Reshaping a minibinder against a YdaS family protein

A phenylalanine supplied the only aromatic ring of the binding site on the target, a YdaS family helix-turn-helix protein from Agrobacterium vitis. The rest of the site mixed aliphatic side chains with polar and charged ones.

Target sequence: MVLKKPGTYPLSQGFRDAVEKCGSATALANRIGVTQQLLSLVSRGQQRISGELAIKISVETGVSLTALIPDRFEKPANREKTCVQKPPKRRA

Starting minibinder, 68 residues: MSKKAIIKILEKILPSLEKILKSLVRANPGAADDSNSAKSKILRSLLNIFIDTGQFRPYLEDELEDDQ

This is the structural model for those sequences.
């Protein structure tokens, strides 16, 4: 799959802070036991940080979960205020 | 209970839930792995509760703006 549009998932400030504390995304990946490939995708905005990944980063770096995955704390109707049960096709 | 009071309570609960999640992962390093172990299931449940609690706060803030 060719993914050429950057910024689909804007990089969180918490993720930037966590990478800085470790020195690099590769160093962070090694410390928490995930692939560098996964963190590269996250860094490029191609993949969203999972809750499990966020907690691993948080434990290792001390960065809060709310800073790492702030999009998970957006209002449930933020994308479509009137309909949240069918994400792509349903509108109120 | 007013929506402002509920928001204040959520702000106190979220740091406590985050602390519990971090303590669980520190005590059980494998719990954060994507597995079917009992520890991983507990972590996922707590994480889901933490996220749902955090999502409730901005929802209430939006309702306060509408109520003004």
């Amino acid at each position: 799959m060719v993914l050429k549009k950057p910024g689909t998932y804007p990089l969180s400030q918490g993720f930037r802070d966590a990478v800085e504390k470790c020195g690099s995304a590769t160093a962070l990946a090694n410390r928490i036991g995930v692939t560098q490939q996964l963190l590269s995708l996250v860094s490029r905005g191609q993949q969203r940080i999972s809750g499990e990944l966020a907690i691993k980063i948080s434990v290792e770096t001390g960065v809060s979960l709310t800073a790492l995955i702030p999009d998970r704390f957006e209002k449930p109707a933020n994308r479509e205020k009137t309909c949240v049960q069918k994400p792509p096709k349903r509108r109120a | 209970m007013s929506k402002k009071a509920i928001i204040k309570i959520l702000e106190k609960i979220l740091p406590s839930l985050e602390k519990i999640l971090k303590s669980l992962v520190r005590a059980n390093p494998g719990a954060a792995d994507d597995s079917n172990s009992a520890k991983s299931k507990i972590l996922r449940s707590l994480l889901n509760i933490f996220i749902d609690t955090g999502q409730f706060r901005p929802y209430l803030e939006d309702e306060l703006e509408d109520d003004q």

All structures and binding changes here were computed, and none was confirmed by measurement.

In the starting model, the binder's first helix lay against target Ile55, Ser58, Val59, Ser64 and Leu65. Its loop reached target Lys56, and its second helix ran from target Gly51 past Phe73 to Lys75. Every replacement was made in the binder, and each design was compared with the parent sequence, meaning the best one so far.

The first design was Lys22→Ser + Val25→Trp + Phe50→Ser. In the first helix, Lys22 had hydrogen-bonded to target Ser58 and touched Val59, while Val25 had rested on target Ile55 and Val59. In the second, Phe50 had covered target Leu65 and Phe73. With these replacements, predicted engagement was severely impaired. No reliable pose emerged, but the serines may have removed useful packing surface, and tryptophan may have been too bulky.

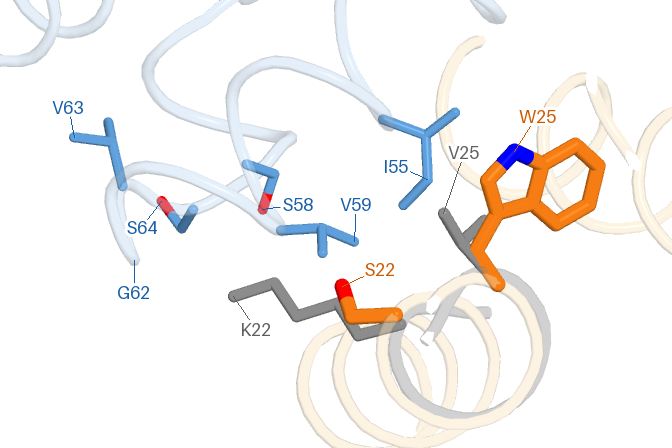
Lys22→Ser and Val25→Trp laid onto the earlier pose, with old side chains gray, new ones orange, and target residues including Ile55, Ser58 and Val59 blue. The close-ups each come from a single predicted structure, whose polar contacts are dashed; a bond that most other predictions lack is treated as absent in the text.

Next came Lys8→Glu + Ala32→Val + Pro58→Ala. Lys8 had no lasting target contact, Ala32 in the loop had touched target Lys56, and Pro58 in the second helix had met target Glu74 and Lys75. This variant's modelled hold was stronger, and it became the parent sequence. Val32 reached target Glu52 as well as Lys56, Ala58 only grazed the target, and Glu8 stayed clear. Valine may have covered more of those charged residues' carbon stems, and removing proline may have steadied the helix, but neither effect was isolated.

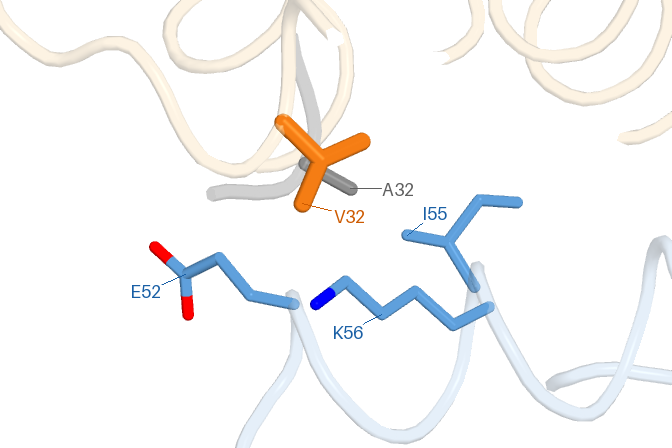
Ala32→Val beside target Glu52, Ile55 and Lys56.

Val32→His + Arg44→Asn altered that new valine and a second-helix arginine that had lain against target Glu52 in a salt bridge. The pair was expected to weaken binding. The binder shifted, His32 scarcely reached target Lys56, and Asn44 hydrogen-bonded to target Glu52. Losing the charge pair and loop packing probably outweighed a new contact between binder Leu47 and target Ile55.

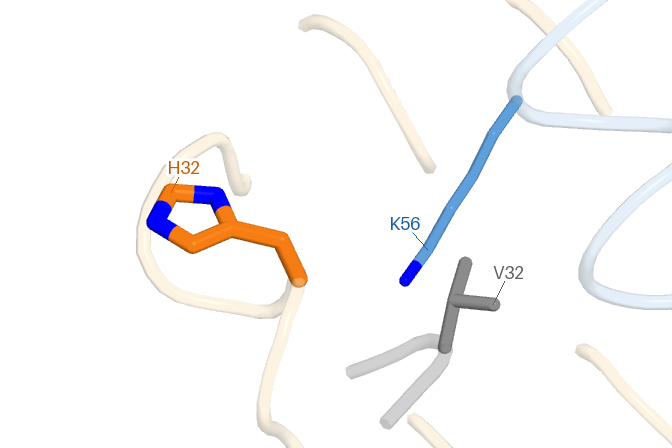
Val32→His near target Lys56, with the old binder laid onto the new pose.

Val32→Phe + Tyr59→Glu again replaced the valine on target Glu52 and Lys56, along with a second-helix tyrosine that had brushed target Pro76. The prediction was a roughly neutral change, so the parent sequence stayed. Phe32 met target Glu52 and Ile55, and Glu59 settled on target Pro76, but binder Arg44 stopped packing against target Glu52. Gains and losses may have cancelled.

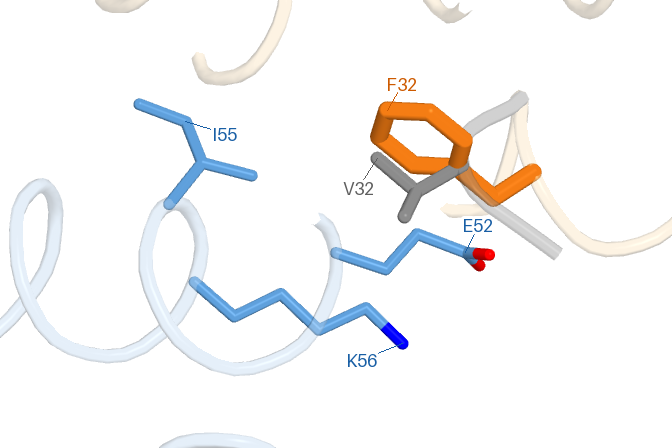
Val32→Phe with target Glu52, Ile55 and Lys56.

In Arg26→Ala + Val32→Lys + Ala58→Tyr + Asp62→Tyr, the loop valine changed alongside residues in both helices. Arg26 had leaned on target Val59, Ala58 had skimmed target Phe73 through Lys75, and Asp62 had formed a salt bridge with target Lys75. In silico, this looked like a downgrade. In a shifted pose, Tyr58 met target Phe73 and Glu74, and Tyr62 lay on target Lys75 without the charge pairing. Ala26 made little contact, Lys32 made no stable one, and binder Asp33 lost its salt bridge to target Lys56, which may have repelled the new lysine.

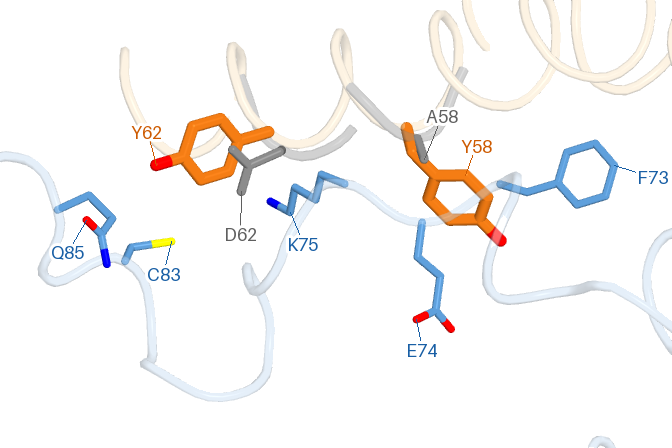
Ala58→Tyr and Asp62→Tyr near target Phe73, Glu74 and Lys75.

Arg44→Ile + Arg57→Pro + Ala58→Glu + Asp62→Thr fell entirely within the second helix. Arg44 and Asp62 had paired with target Glu52 and Lys75, respectively, while Ala58 had grazed the target and Arg57 had no regular partner there. Predicted binding went down sharply, and the binder could not be placed with confidence. Removing salt bridges and putting proline inside a helix were both plausible causes.

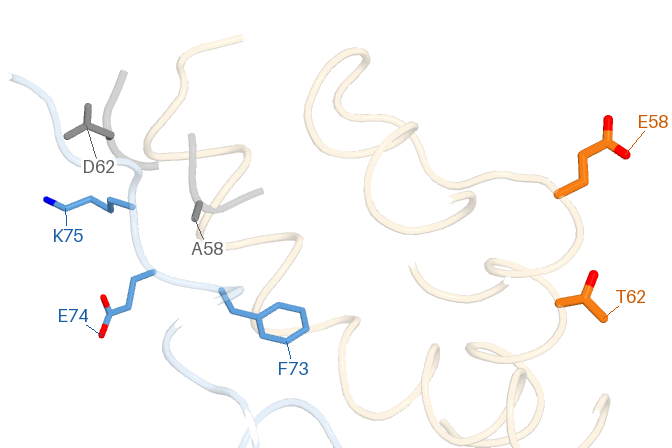
Asp62→Thr and Ala58→Glu laid onto the earlier pose beside target Phe73, Glu74 and Lys75.

Glu18→Leu + Ala58→Ile changed the lightly engaged alanine and a first-helix glutamate that had rested on target Ser64 and Leu65, hydrogen-bonding to the Leu65 backbone. Once the binder took these on, its computed engagement was greatly impaired. No dependable pose remained. A leucine side chain cannot accept a hydrogen bond, so an anchor may have been lost.

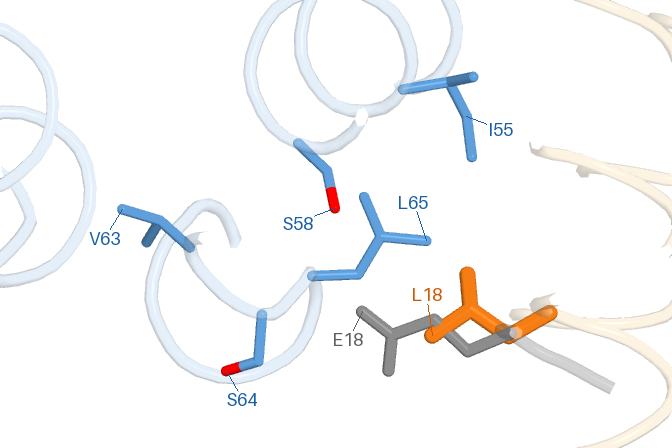
Glu18→Leu near target Ser58, Ser64 and Leu65.

Leu21→Ile + Gly30→Asp + Phe50→Arg followed. Leu21 in the first helix had lightly touched target Ile55 and Leu65, Gly30 in the loop had no stable contact, and Phe50 had covered target Leu65 and Phe73. The variant's predicted hold was weaker. Its placement was uncertain, but a charged arginine would likely have suited that nonpolar patch poorly.

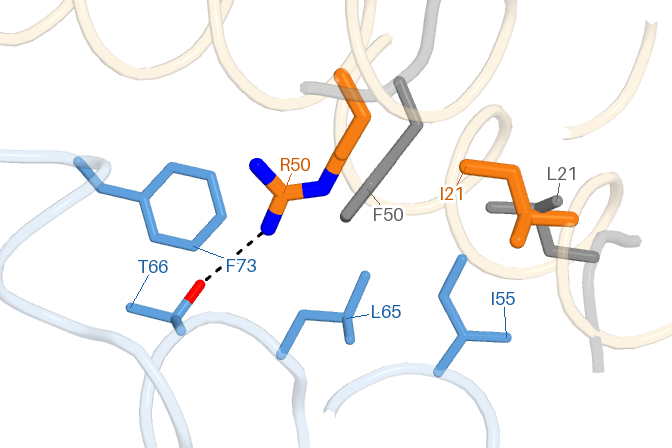
Phe50→Arg and Leu21→Ile with target Ile55, Leu65, Thr66 and Phe73.

Arg26→Met + Asp66→Gln replaced the arginine on target Val59 and an aspartate near the binder's end that had no lasting contact. The design was expected to leave binding about as it was, and it was not carried forward. Met26 still lay on target Val59, and Gln66 remained free, suggesting that this contact relied on a long side chain more than on charge.

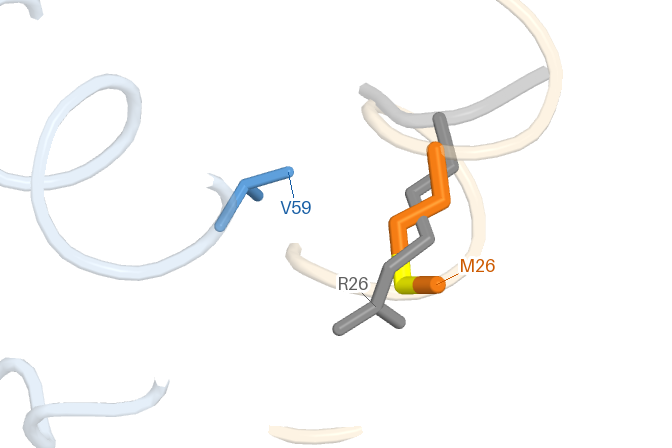
Arg26→Met beside target Val59.

Glu18→Asp + Glu65→Arg shortened the side chain bonded to the backbone of target Leu65 and reversed a second-helix charge that had paired with target Lys75. By prediction, this was probably a worse binder. Asp18 hardly reached target Leu65 and Arg65 found no steady partner, although binder Ala58 settled against target Glu74. Aspartate seemed too short for the hydrogen bond, and the lost salt bridge may also have mattered.

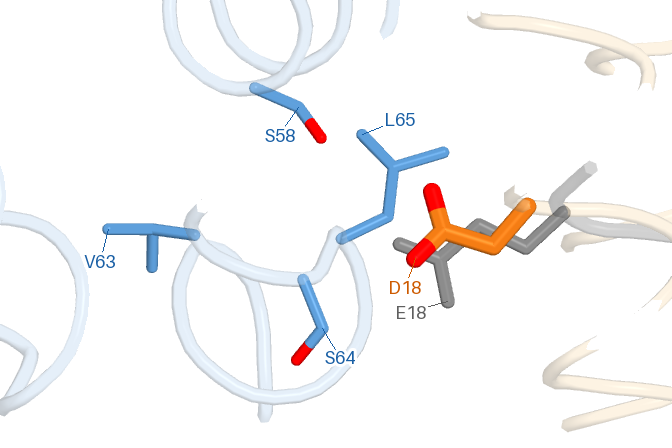
Glu18→Asp near target Ser58, Val63, Ser64 and Leu65.

Lys22→His + Phe50→Leu revisited the lysine on target Ser58 and Val59 and the phenylalanine on target Leu65 and Phe73. Checked in silico, it looked like a large upgrade, and it became the parent sequence. His22 kept the lysine's contacts, including the hydrogen bond, while Leu50 touched target Phe73. The pose shifted, bringing binder Leu47 onto target Ile55 and binder Ile51 onto target Phe73, at the cost of some packing on target Glu52 and Arg72. The more compact side chains may have let the helices seat better, though their contributions could not be separated.

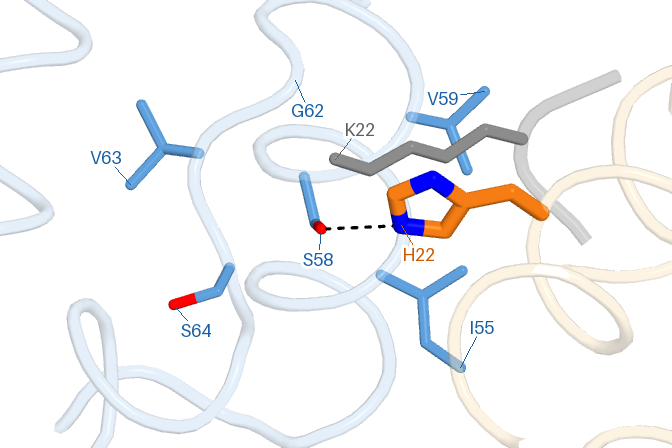
Lys22→His with target Ile55, Ser58 and Val59.

Leu24→His + Asp66→Asn changed a residue in each helix, neither in steady contact with the target. Predicted binding went up, and both replacements were carried forward. The new side chains were no more engaged, so their contacts did not explain the gain. Elsewhere, binder Leu21 and Leu50 closed onto target Leu65, and binder Leu43 met target Ile55 as binder Val25 and Leu47 left it.

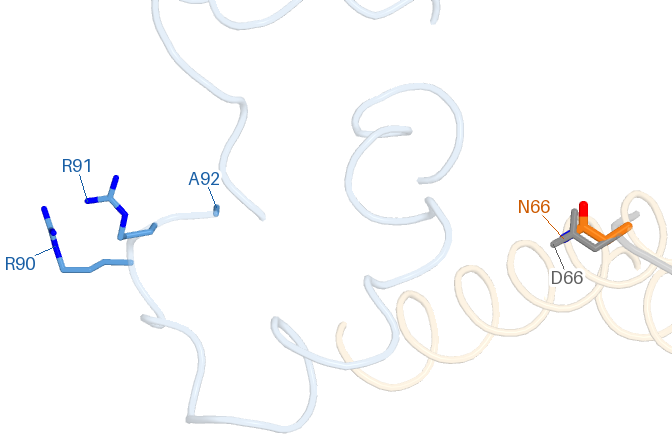
Asp66→Asn shown with target Arg90, Arg91 and Ala92.

Leu21→Phe + Arg26→Asp replaced a leucine now seated on target Ile55 and Leu65 and an arginine that just brushed target Val59. With this pair, modelled engagement was badly impaired. Phe21 kept the leucine's partners, Asp26 had none, and the binder moved. Binder Leu47 gained packing, but His22 lost target Val59, Val32 lost target Glu52, and Asp33 lost its salt bridge to target Lys56. The larger ring may have wedged the first helix and loop out of place.

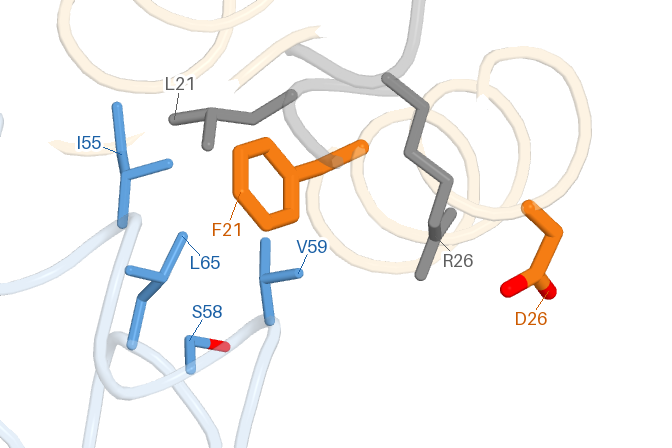
Leu21→Phe and Arg26→Asp near target Ile55, Ser58, Val59 and Leu65.

The next design was His22→Phe + Gln55→Ser + Arg57→Val + Ala58→Glu. His22 had hydrogen-bonded to target Ser58, and Gln55 to the backbone of target Arg72 while touching Phe73 and Pro76. Ala58 had rested on target Glu74 and Lys75, and Arg57 had been free. The computed hold was much weaker, with no trustworthy pose. Lost hydrogen bonds, or a new negative charge beside target Glu74, could have been responsible.

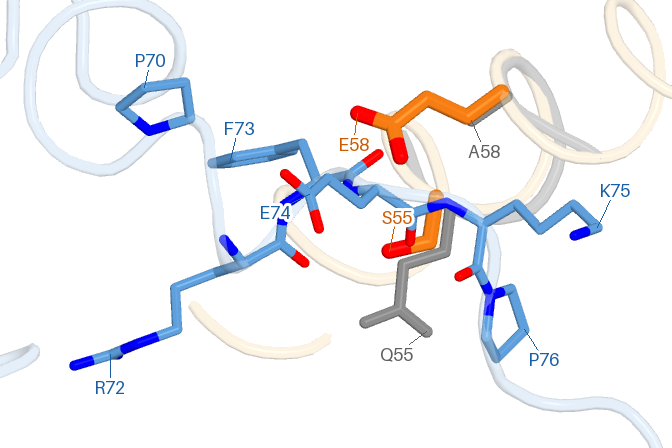
Gln55→Ser and Ala58→Glu laid onto the earlier pose near target Arg72 through Pro76.

Before Glu18→Tyr + Val32→Leu + Leu50→Pro, Glu18 had hydrogen-bonded to target Ser58 and the Leu65 backbone, Val32 had met target Glu52 and Lys56, and Leu50 had covered target Leu65 and Phe73. The replacements were expected to weaken binding greatly. The model found no convincing arrangement. Proline probably disturbed the second helix, and tyrosine was unlikely to reproduce the glutamate's bonds.

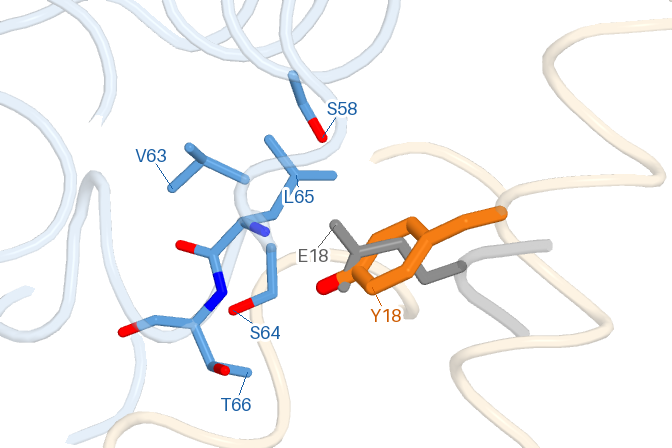
Glu18→Tyr laid onto the earlier pose beside target Ser58, Ser64, Leu65 and Thr66.

Glu18→Thr + Leu21→Glu + His22→Met + Val32→Tyr replaced the binder's hydrogen-bond partners for target Ser58, the leucine on target Ile55 and Leu65, and the valine on target Glu52 and Lys56. Predicted binding fell steeply, and the pose was unresolved. A charge facing nonpolar residues, together with lost hydrogen bonds, was a likely explanation.

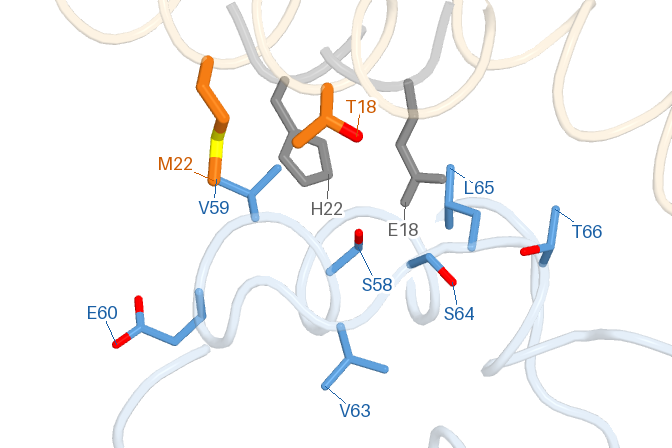
Glu18→Thr and His22→Met laid onto the earlier pose near target Ser58, Val59, Ser64 and Leu65.

In Glu11→Asp + Lys39→Ala + Leu47→Phe + Asp62→Glu, the first two positions had no lasting target contact. Leu47 in the second helix had touched target Gly51, and Asp62 had paired with target Lys75. The prediction marked this as probably a better binder, and it became the parent sequence. Phe47 spread across target Gly51, Ile55, Leu65 and Ile69, Glu62 kept the salt bridge, and Asp11 and Ala39 stayed clear, while binder Ile51 left target Arg72. Glycine's lack of a side chain plausibly left room for the ring, although Leu47→Phe was never tried alone.

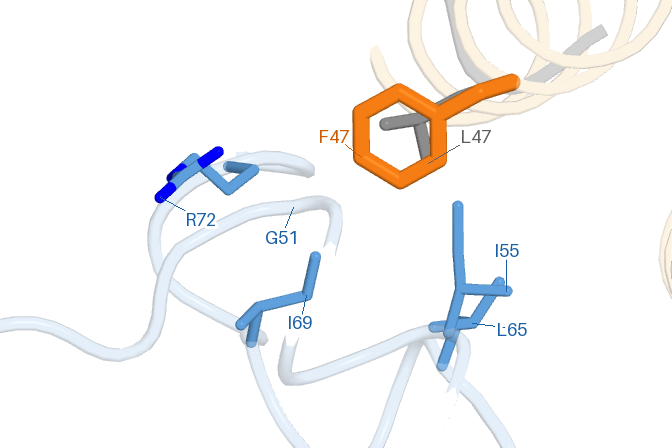
Leu47→Phe among target Gly51, Ile55, Leu65, Ile69 and Arg72.

That design was the best overall, with a confidently modelled interface and far better predicted binding than the start. It carried Lys8→Glu + Glu11→Asp + Lys22→His + Leu24→His + Ala32→Val + Lys39→Ala + Leu47→Phe + Phe50→Leu + Pro58→Ala + Asp62→Glu + Asp66→Asn.

Final sequence: MSKKAIIEILDKILPSLEKILHSHVRANPGAVDDSNSAASKILRSLFNILIDTGQFRAYLEEELENDQ

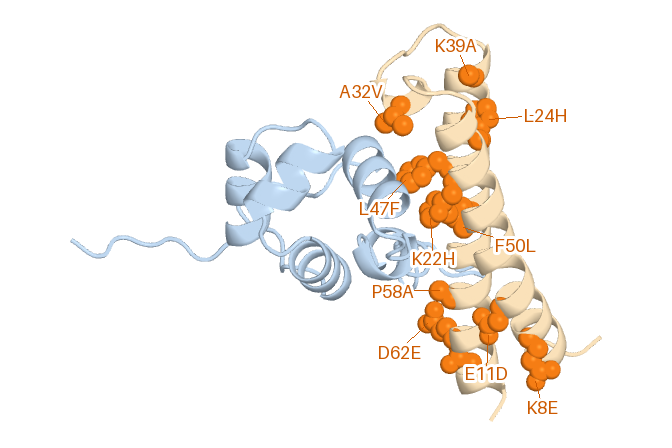
The final complex, with the target pale blue, the binder pale orange, and side chains that differ from the start as orange spheres.

Because replacements always came in groups, the preferences at single positions remained inferences. The predictions favored nonpolar cover for target Gly51, Ile55, Val59, Leu65, Ile69 and Phe73, supplied by binder Leu21, Val25, Leu43, Phe47, Leu50 and Ile51. Size seemed to matter, with a ring suiting position 47 and leucine suiting positions 21 and 50.

Around that core, they favored binder Glu18, long enough to reach the backbone of target Leu65 and Thr66, and hydrogen-bonding side chains such as His22 for target Ser58 and Gln55 for the backbone of target Arg72. At the edges, the favored designs had valine at binder position 32, where phenylalanine also appeared tolerated, a small alanine at 58, and acids at 33 and 62 facing target Lys56 and Lys75. The predictions argued against replacing binder Glu18, putting polar or charged residues at 21 or 50, adding bulk at 21 or positive charge at 32, and introducing proline into the second helix.